# Interface mutations in a nanobody designed against a *Brevibacterium casei* protein

The target is the glyoxalase/fosfomycin resistance/dioxygenase domain-containing protein of *Brevibacterium casei*.

Target sequence: MPVSPHVFISGGQCAAAFERYRDILGGDLTIALAKDAPPEARMPGAPEDSVMHAELDLGDSRIMGADDPTGTGDAMTGVALFYAAPDPEVAKRIFDVLAEGGEVQMPFAPTFWSAGFGACIDQFGVPWMIDTTQEPAPQ

Starting nanobody, numbered sequentially along the chain: EVQLVESGGGLVQAGGSLGLSCSASGLTSSILQTGWYRQAPGKQREFVARISLAGSTNYADTVKGRFTISRDNAKNTVYLQMNSLKPEDTAVYYCSSLSSYGRRYWGQGTLVTVSS

In silico complex, binder last:
Amino acid sequence: MPVSPHVFISGGQCAAAFERYRDILGGDLTIALAKDAPPEARMPGAPEDSVMHAELDLGDSRIMGADDPTGTGDAMTGVALFYAAPDPEVAKRIFDVLAEGGEVQMPFAPTFWSAGFGACIDQFGVPWMIDTTQEPAPQ
Amino acid sequence: EVQLVESGGGLVQAGGSLGLSCSASGLTSSILQTGWYRQAPGKQREFVARISLAGSTNYADTVKGRFTISRDNAKNTVYLQMNSLKPEDTAVYYCSSLSSYGRRYWGQGTLVTVSS
């Protein structure tokens, strides 16, 4: 099993976030709620509908997450989820949809290393880098 | 708003093939995924296949290996190629799209009849 990222989503939004990622990227989504777990596995005081585990299986990779049990809402810094699409027009659309309701950190555009690259923090506080596998024109 | 129009339905013999098309118009840049559902007479509507914005595909177990979903982004069109058709594939096939703002859109449907 390769190393897989795990994110904590604040505000009870983990299910909404992972459903949106599934709608954008595809894959198989599994969600385990606190109410469906054995009592010994639950955080005391966790809401019944809180997500204890979410997993989006993309085939060659997966993303995992849970509702933030601390309630602090601390920002995710110094990390990002990375995704590359083959077509820069598809990559641009993925970037725009992820950035919706969030914050653009680097506008999606060609660079010297990429036919299209951008960085954003999505509406759930998850940082993304979206790239294109199509190579830029030769120098 | 998004409008979806299916085409390609018809009568086909068991073991045959048929291709369906779903053309999207309106606010097509908002579409996150497009898929096909079907409803046989007296049955509940069931999932057939879908394709996400990233191009990832999913299929119902009953159609895996026989049906292929694909798309042409330039034409805003999604296709369902149906091979090795069986009489139990007879249904009205509906195209459906999910928008980025959470609304699901449906076409009017196209009838596929598979005769034995």

All structures and binding effects described here are computed, and only experiments could confirm them.

## Contacts of the three CDR loops

The first step is Ser52Phe in the nanobody's CDR2, where serine hydrogen-bonds to the backbone of target Ile24 and Leu25. The mutation is predicted to boost binding, and this design becomes the current lead. The ring rests against target Arg22, Asp23, Leu25 and Gly26, where a helix gives way to a loop, and binder Ser56 gains a hydrogen bond to the Leu25 backbone. Covering this surface seems to outweigh the loss of the serine's bonds, of binder Leu53's contacts with target Ile24, and of binder Asn58's bond to target Asp28.

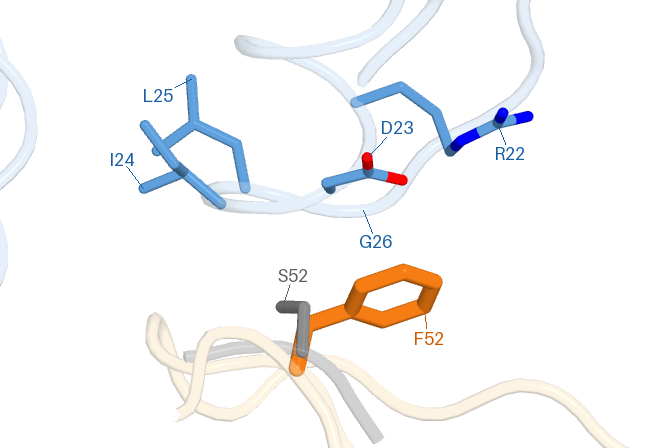
Ser52Phe beside target Arg22 to Gly26, with the old side chain in gray, the new one in orange and target residues in blue. The close-ups each come from a single predicted structure, whose polar contacts are dashed; the description keeps to bonds found in a majority of the models.

The next step pairs Ile31Glu in CDR1 with Leu53Arg in CDR2. Ile31 makes a backbone hydrogen bond to target Arg93, while Leu53 lies against Arg93 and Ile94. Together the mutations are predicted to diminish binding greatly, and neither is kept. The nanobody adopts a different pose, in which Glu31 has no lasting partner and Arg53 forms a salt bridge with target Glu103. Replacing two hydrophobic side chains with charged ones may disfavor the original placement, though their effects cannot be separated.

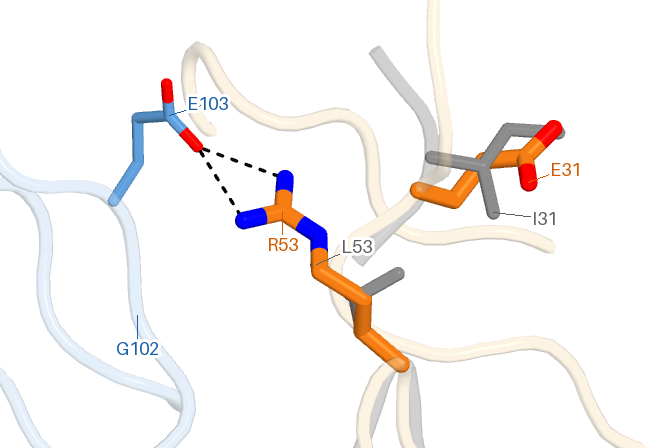
Leu53Arg and Ile31Glu with target Gly102 and Glu103, the old binder superposed on the new pose.

Gln33Arg replaces a CDR1 glutamine that hydrogen-bonds to target Asp23. Predicted binding diminishes, so glutamine stays. Arginine does contact Asp23 and form a salt bridge with it, and binder Leu53 again touches target Ile24, so the contacts do not explain the decline. Confining and desolvating a long, charged side chain may cost more than the ion pair returns.

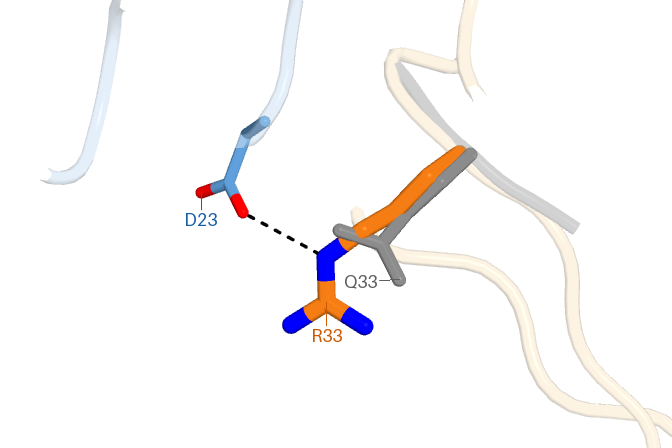
Gln33Arg next to target Asp23.

In CDR3, Ser100Lys alters a residue that hydrogen-bonds to target Glu100 and, through its own backbone, to target Arg20. Binding is predicted to stay about the same, and the current lead keeps serine. Lysine preserves the backbone bond and lies against Glu100 in a salt bridge, probably exchanging one polar interaction for another of similar worth.

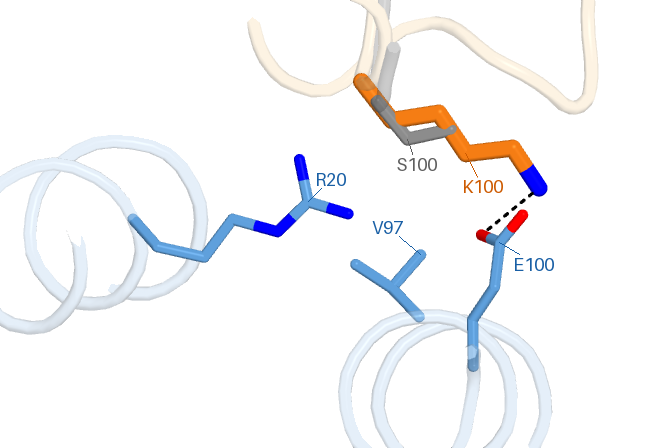
Ser100Lys with target Arg20, Val97 and Glu100.

## CDR1 and CDR2 at the target helices

Leu32His changes a CDR1 leucine that touches target Asp23 and Val97, both in helices. This is predicted to diminish binding sharply and is set aside. The nanobody can no longer be placed reliably, so there are no new contacts to interpret. A flat, polar imidazole may be a poor substitute for an aliphatic side chain beside Val97.

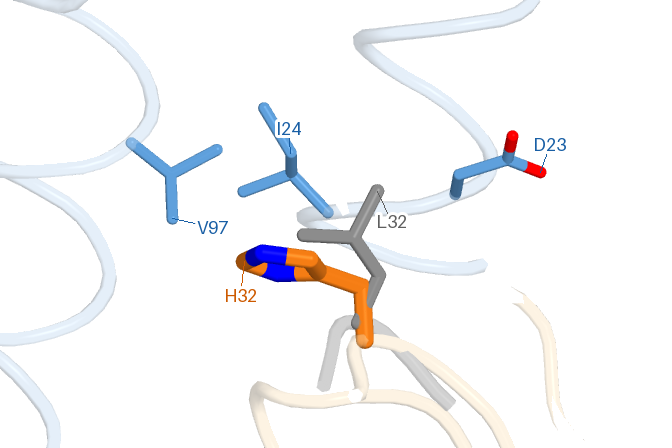
Leu32His with target Asp23, Ile24 and Val97.

Phe52Lys exchanges the ring that covers target Arg22, Asp23, Leu25 and Gly26 for a flexible, charged chain. Modelled binding diminishes greatly, and phenylalanine is retained. No dependable arrangement of the complex emerges. Lysine lacks the ring's broad surface and could bring a positive charge close to Arg22, either of which might contribute.

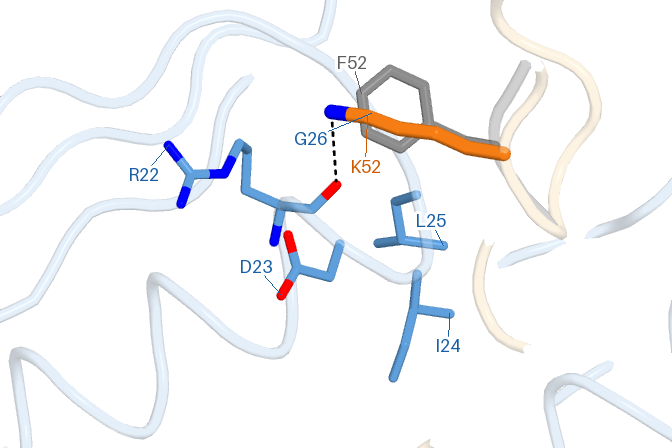
Phe52Lys beside target Arg22 to Gly26.

Ala54Val enlarges a CDR2 residue that touches target Leu25 and Tyr83 and shares a main-chain hydrogen bond with Ile24. The mutation is predicted to diminish binding severely and is dropped. With the binding geometry now uncertain, the cause can only be inferred: a β-branched side chain may not fit where the two backbones approach so closely.

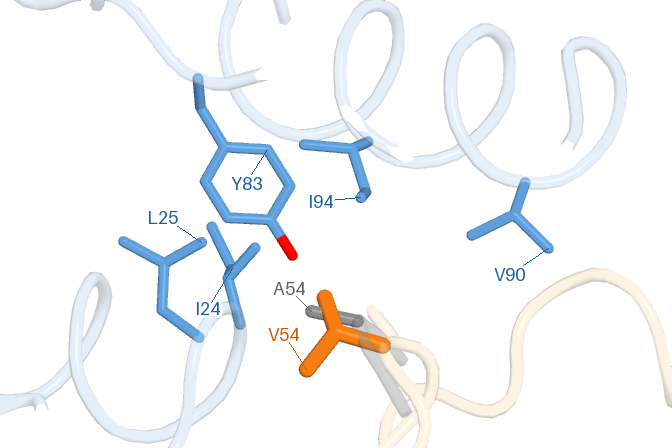
Ala54Val among target Ile24, Leu25, Tyr83, Val90 and Ile94.

Ile31Trp puts a large aromatic residue at the CDR1 position whose backbone bonds to target Arg93. Predicted binding is essentially unchanged, and isoleucine remains. Tryptophan makes no persistent contact, and binder Phe52 loses target Leu25. However, binder Leu53 gains target Ile24 and Val97, and framework Asn73 meets target Arg93. These shifts may cancel, and they suggest that the bond from position 31 is dispensable.

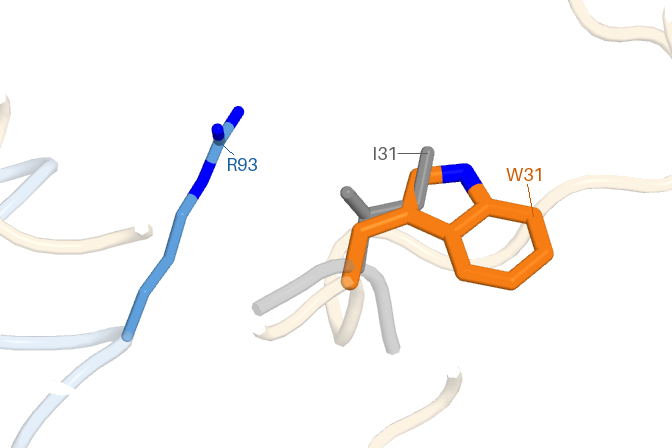
Ile31Trp near target Arg93.

## The target's helix end, neighboring loops and the binder's CDR3

The following step combines Gln33Asn in CDR1 with Ser56Arg in CDR2. In the current lead, Gln33 hydrogen-bonds to target Asp23, and Ser56 to the backbone of target Leu25. The pair is predicted to boost binding, and both mutations are carried forward.

The shorter Asn33 bonds to the backbone of Asp23. Arg56 bonds to the backbones of target Leu25 and Leu58, lies along Gly26 and Leu58, and forms a salt bridge with Asp60. Binder Leu53 also recovers its main-chain bond with target Ile24 and touches Ile24 and Val97. Arginine's reach and multiple donors plausibly suit the exposed backbone here, but the gain cannot be assigned to either mutation alone.

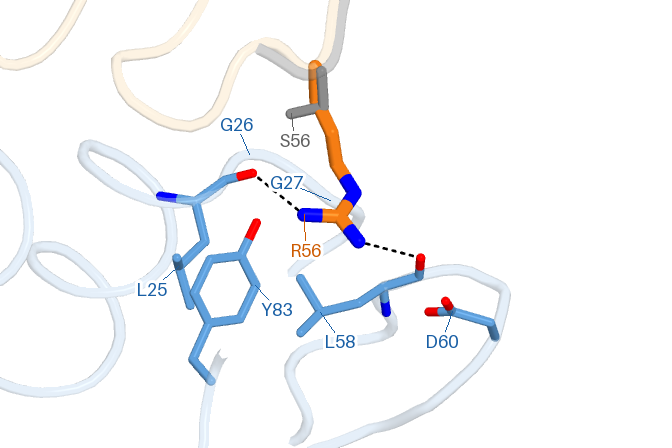
Ser56Arg with target Leu25, Gly26, Gly27, Leu58, Asp60 and Tyr83.

Ser99Ala removes a hydroxyl from a CDR3 residue that has no stable contact with the target. The predicted effect on binding is neutral, and the mutation is not adopted. Alanine finds no partner either, which suggests that the hydroxyl contributes little.

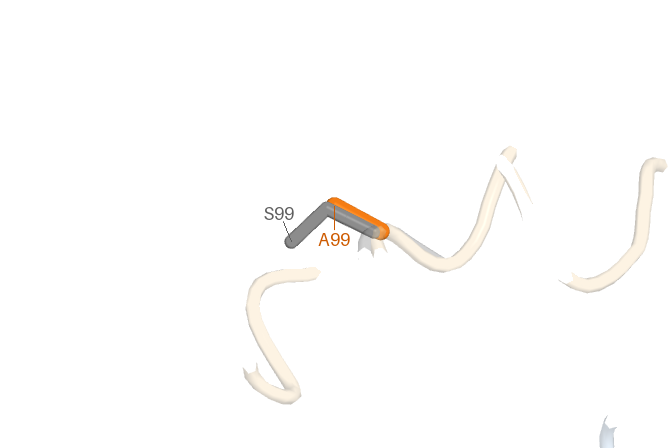
Ser99Ala, with no target residue near enough to draw.

Leu32Pro replaces the CDR1 leucine, which now contacts target Asp23, Ile24 and Val97. Binding is predicted to diminish steeply, leaving the current lead as it is. The model offers no trustworthy placement of the nanobody. Proline lacks leucine's reach and restricts the backbone, so it may both remove packing and distort the loop.

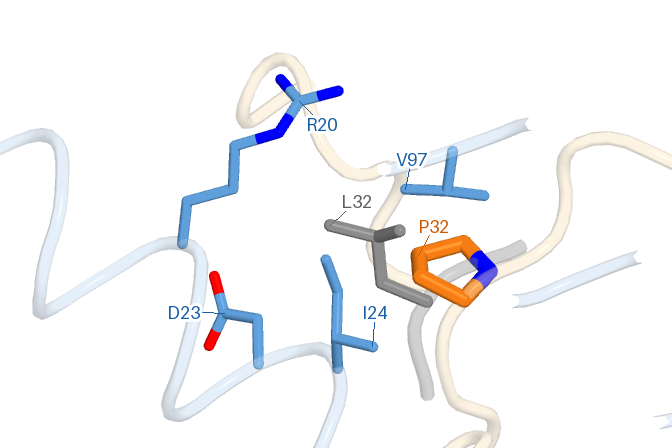
Leu32Pro with target Arg20, Asp23, Ile24 and Val97.

Tyr101Ser trims a CDR3 aromatic residue that makes no sustained contact with the target. It is predicted to boost binding and joins the current lead. Serine makes no such contact either, so direct interactions do not account for the gain. An effect on the conformation of CDR3 is one possibility.

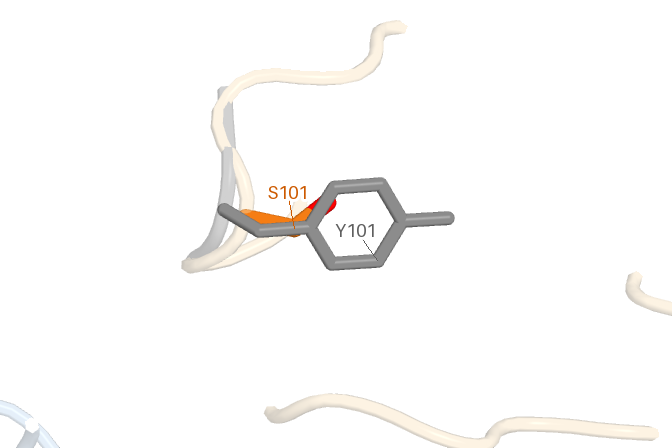
Tyr101Ser, with no target residue within drawing distance.

## Side chains around target Asp23 and Ile24

Asn33Phe and Arg56Val together make two polar binder positions hydrophobic. Asn33 bonds to the backbone of target Asp23, while Arg56 bonds to those of Leu25 and Leu58 and touches Gly26 and Leu58. The combination is predicted to diminish binding greatly and is discarded. Phe33 rests on Asp23 and Val56 on Gly26, without the former hydrogen bonds. Target Ile24 also loses its contact with binder Leu32 and its main-chain bond with Leu53. Leaving the target's backbone groups unpaired is a likely cost, although each mutation's share is unknown.

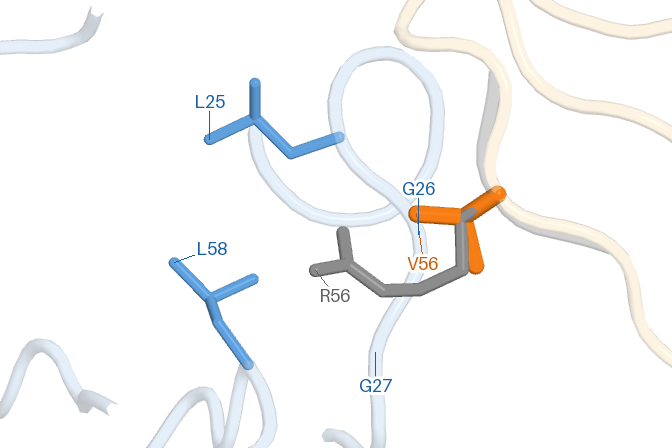
Arg56Val with target Leu25, Gly26, Gly27 and Leu58.

Leu53Tyr alters the CDR2 leucine that nestles among target Ile24, Arg93, Ile94 and Val97 and bonds to the Ile24 main chain. Computed binding diminishes sharply, so leucine stays. Tyrosine touches only target Val90 and Arg93, the main-chain bond disappears, and binder Asn73 no longer leans on Arg93. The long, polar-tipped ring appears unable to occupy this largely hydrophobic site.

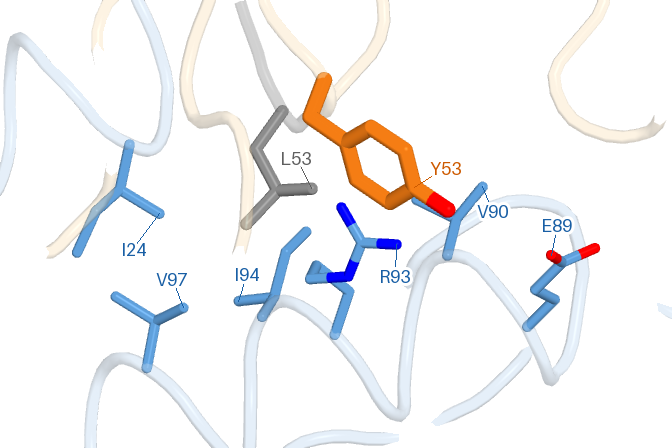
Leu53Tyr among target Ile24, Glu89, Val90, Arg93, Ile94 and Val97.

Leu32Phe introduces a larger hydrophobic residue where leucine meets target Asp23, Ile24 and Val97. The mutation is predicted to diminish binding severely and is not kept. The ring retains those partners and adds target Arg20, but binder Leu53 loses its packing against Val97, and Asn73 against Arg93. Extra bulk may displace neighboring parts of the binder. Taken with histidine and proline, this suggests that position 32 depends on shape as well as hydrophobicity.

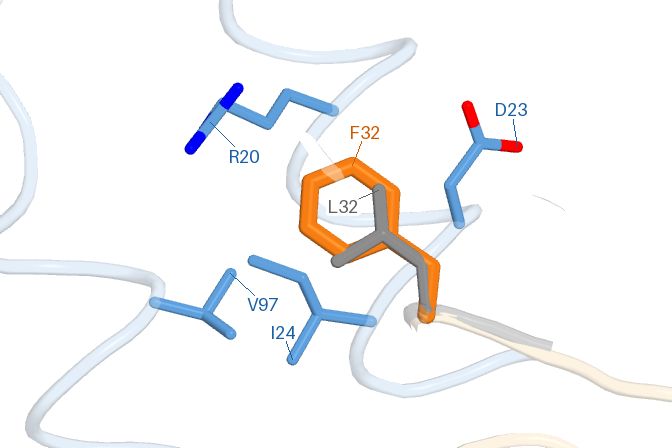
Leu32Phe with target Arg20, Asp23, Ile24 and Val97.

Another step couples Leu32Ile with Phe52Leu. Leu32 contacts target Asp23, Ile24 and Val97, and Phe52 covers target Arg22, Asp23, Leu25 and Gly26. Predicted binding diminishes greatly, and the current lead stands. No reliable model of the complex results, although both substitutions are conservative. The shifted branch at position 32, the missing ring at position 52, or both may spoil the fit.

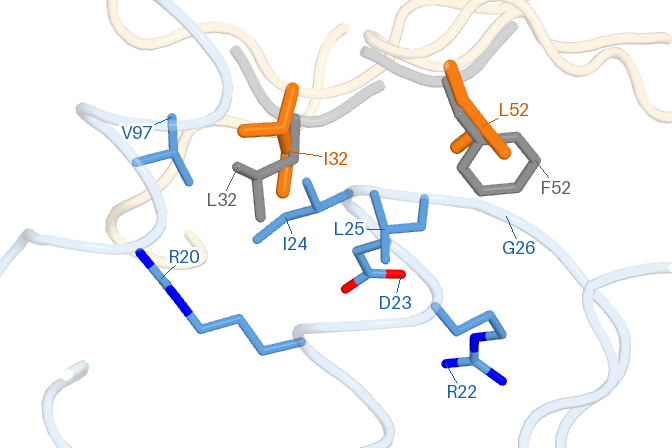
Phe52Leu and Leu32Ile with target Arg20, Arg22 to Gly26, and Val97.

Leu53Phe in CDR2 comes with Leu98Asn in CDR3. Leu53 contacts target Ile24, Arg93, Ile94 and Val97 and bonds to the Ile24 backbone, while Leu98 rests against target Asp23. The pair is predicted to diminish binding steeply, and neither is adopted. Phe53 keeps the same packing partners, but its main-chain bond moves to Asp23. Asn98 also bonds to Asp23, binder Asn33 switches from that residue's backbone to its side chain, and Phe52 loses target Leu25. The altered backbone pairing may seat the nanobody less well, but neither mutation can be singled out.

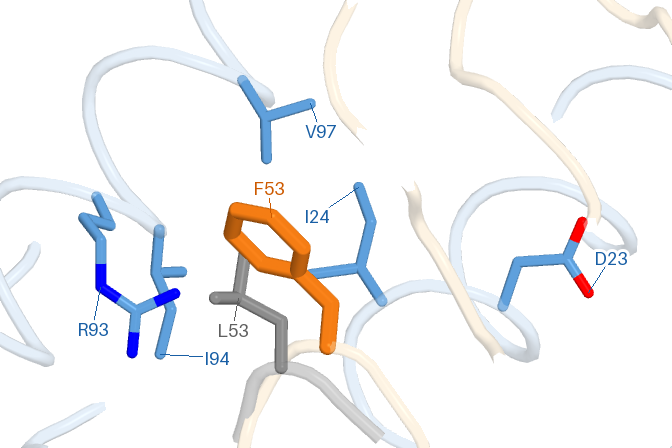
Leu53Phe with target Asp23, Ile24, Arg93, Ile94 and Val97.

## The interface as a whole

The best design carries Gln33Asn, Ser52Phe, Ser56Arg and Tyr101Ser. Together they are predicted to boost binding greatly over the starting nanobody, and the interface is modelled with confidence.

Final sequence: EVQLVESGGGLVQAGGSLGLSCSASGLTSSILNTGWYRQAPGKQREFVARIFLAGRTNYADTVKGRFTISRDNAKNTVYLQMNSLKPEDTAVYYCSSLSSSGRRYWGQGTLVTVSS

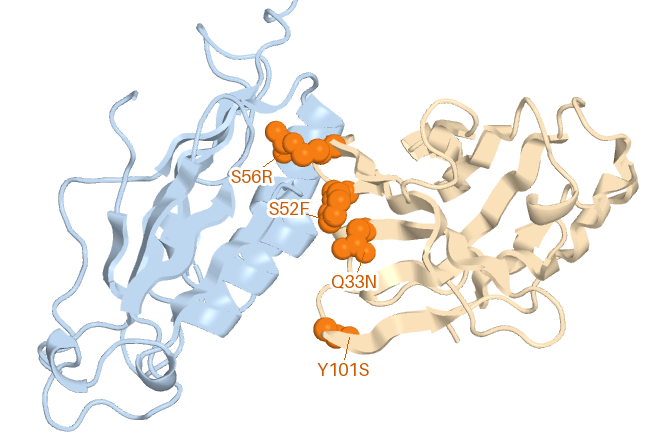
The final complex, with the target in pale blue, the binder in pale orange and the side chains that differ from the start as orange spheres.

The predictions favor a binder that fits closely around target Asp23 to Gly26 and the nearby helix bearing Arg93, Ile94 and Val97. Leucines at binder positions 32 and 53 pack against target Ile24 and Val97, phenylalanine at 52 covers the helix end, and a small alanine at 54 appears to leave room for main-chain pairing with Ile24.

Around this core, the models favor hydrogen-bond donors for the target's backbone, supplied by Asn33 and Arg56, which are supported only as a pair. The salt bridge from Arg56 to target Asp60 does not persist in the final model. Binder Leu98 meets target Asp23, Ser100 bonds to target Arg20 and Glu100, and framework Asn73 engages target Arg93. Serine is preferred to tyrosine at binder position 101, for reasons the contacts do not reveal.

The predictions argue against aromatic bulk at binder positions 32 and 53, proline at 32, lysine at 52 and valine at 54. They also give little reason to add a salt bridge for its own sake, since neither arginine at 33 nor lysine at 100 is predicted to boost binding.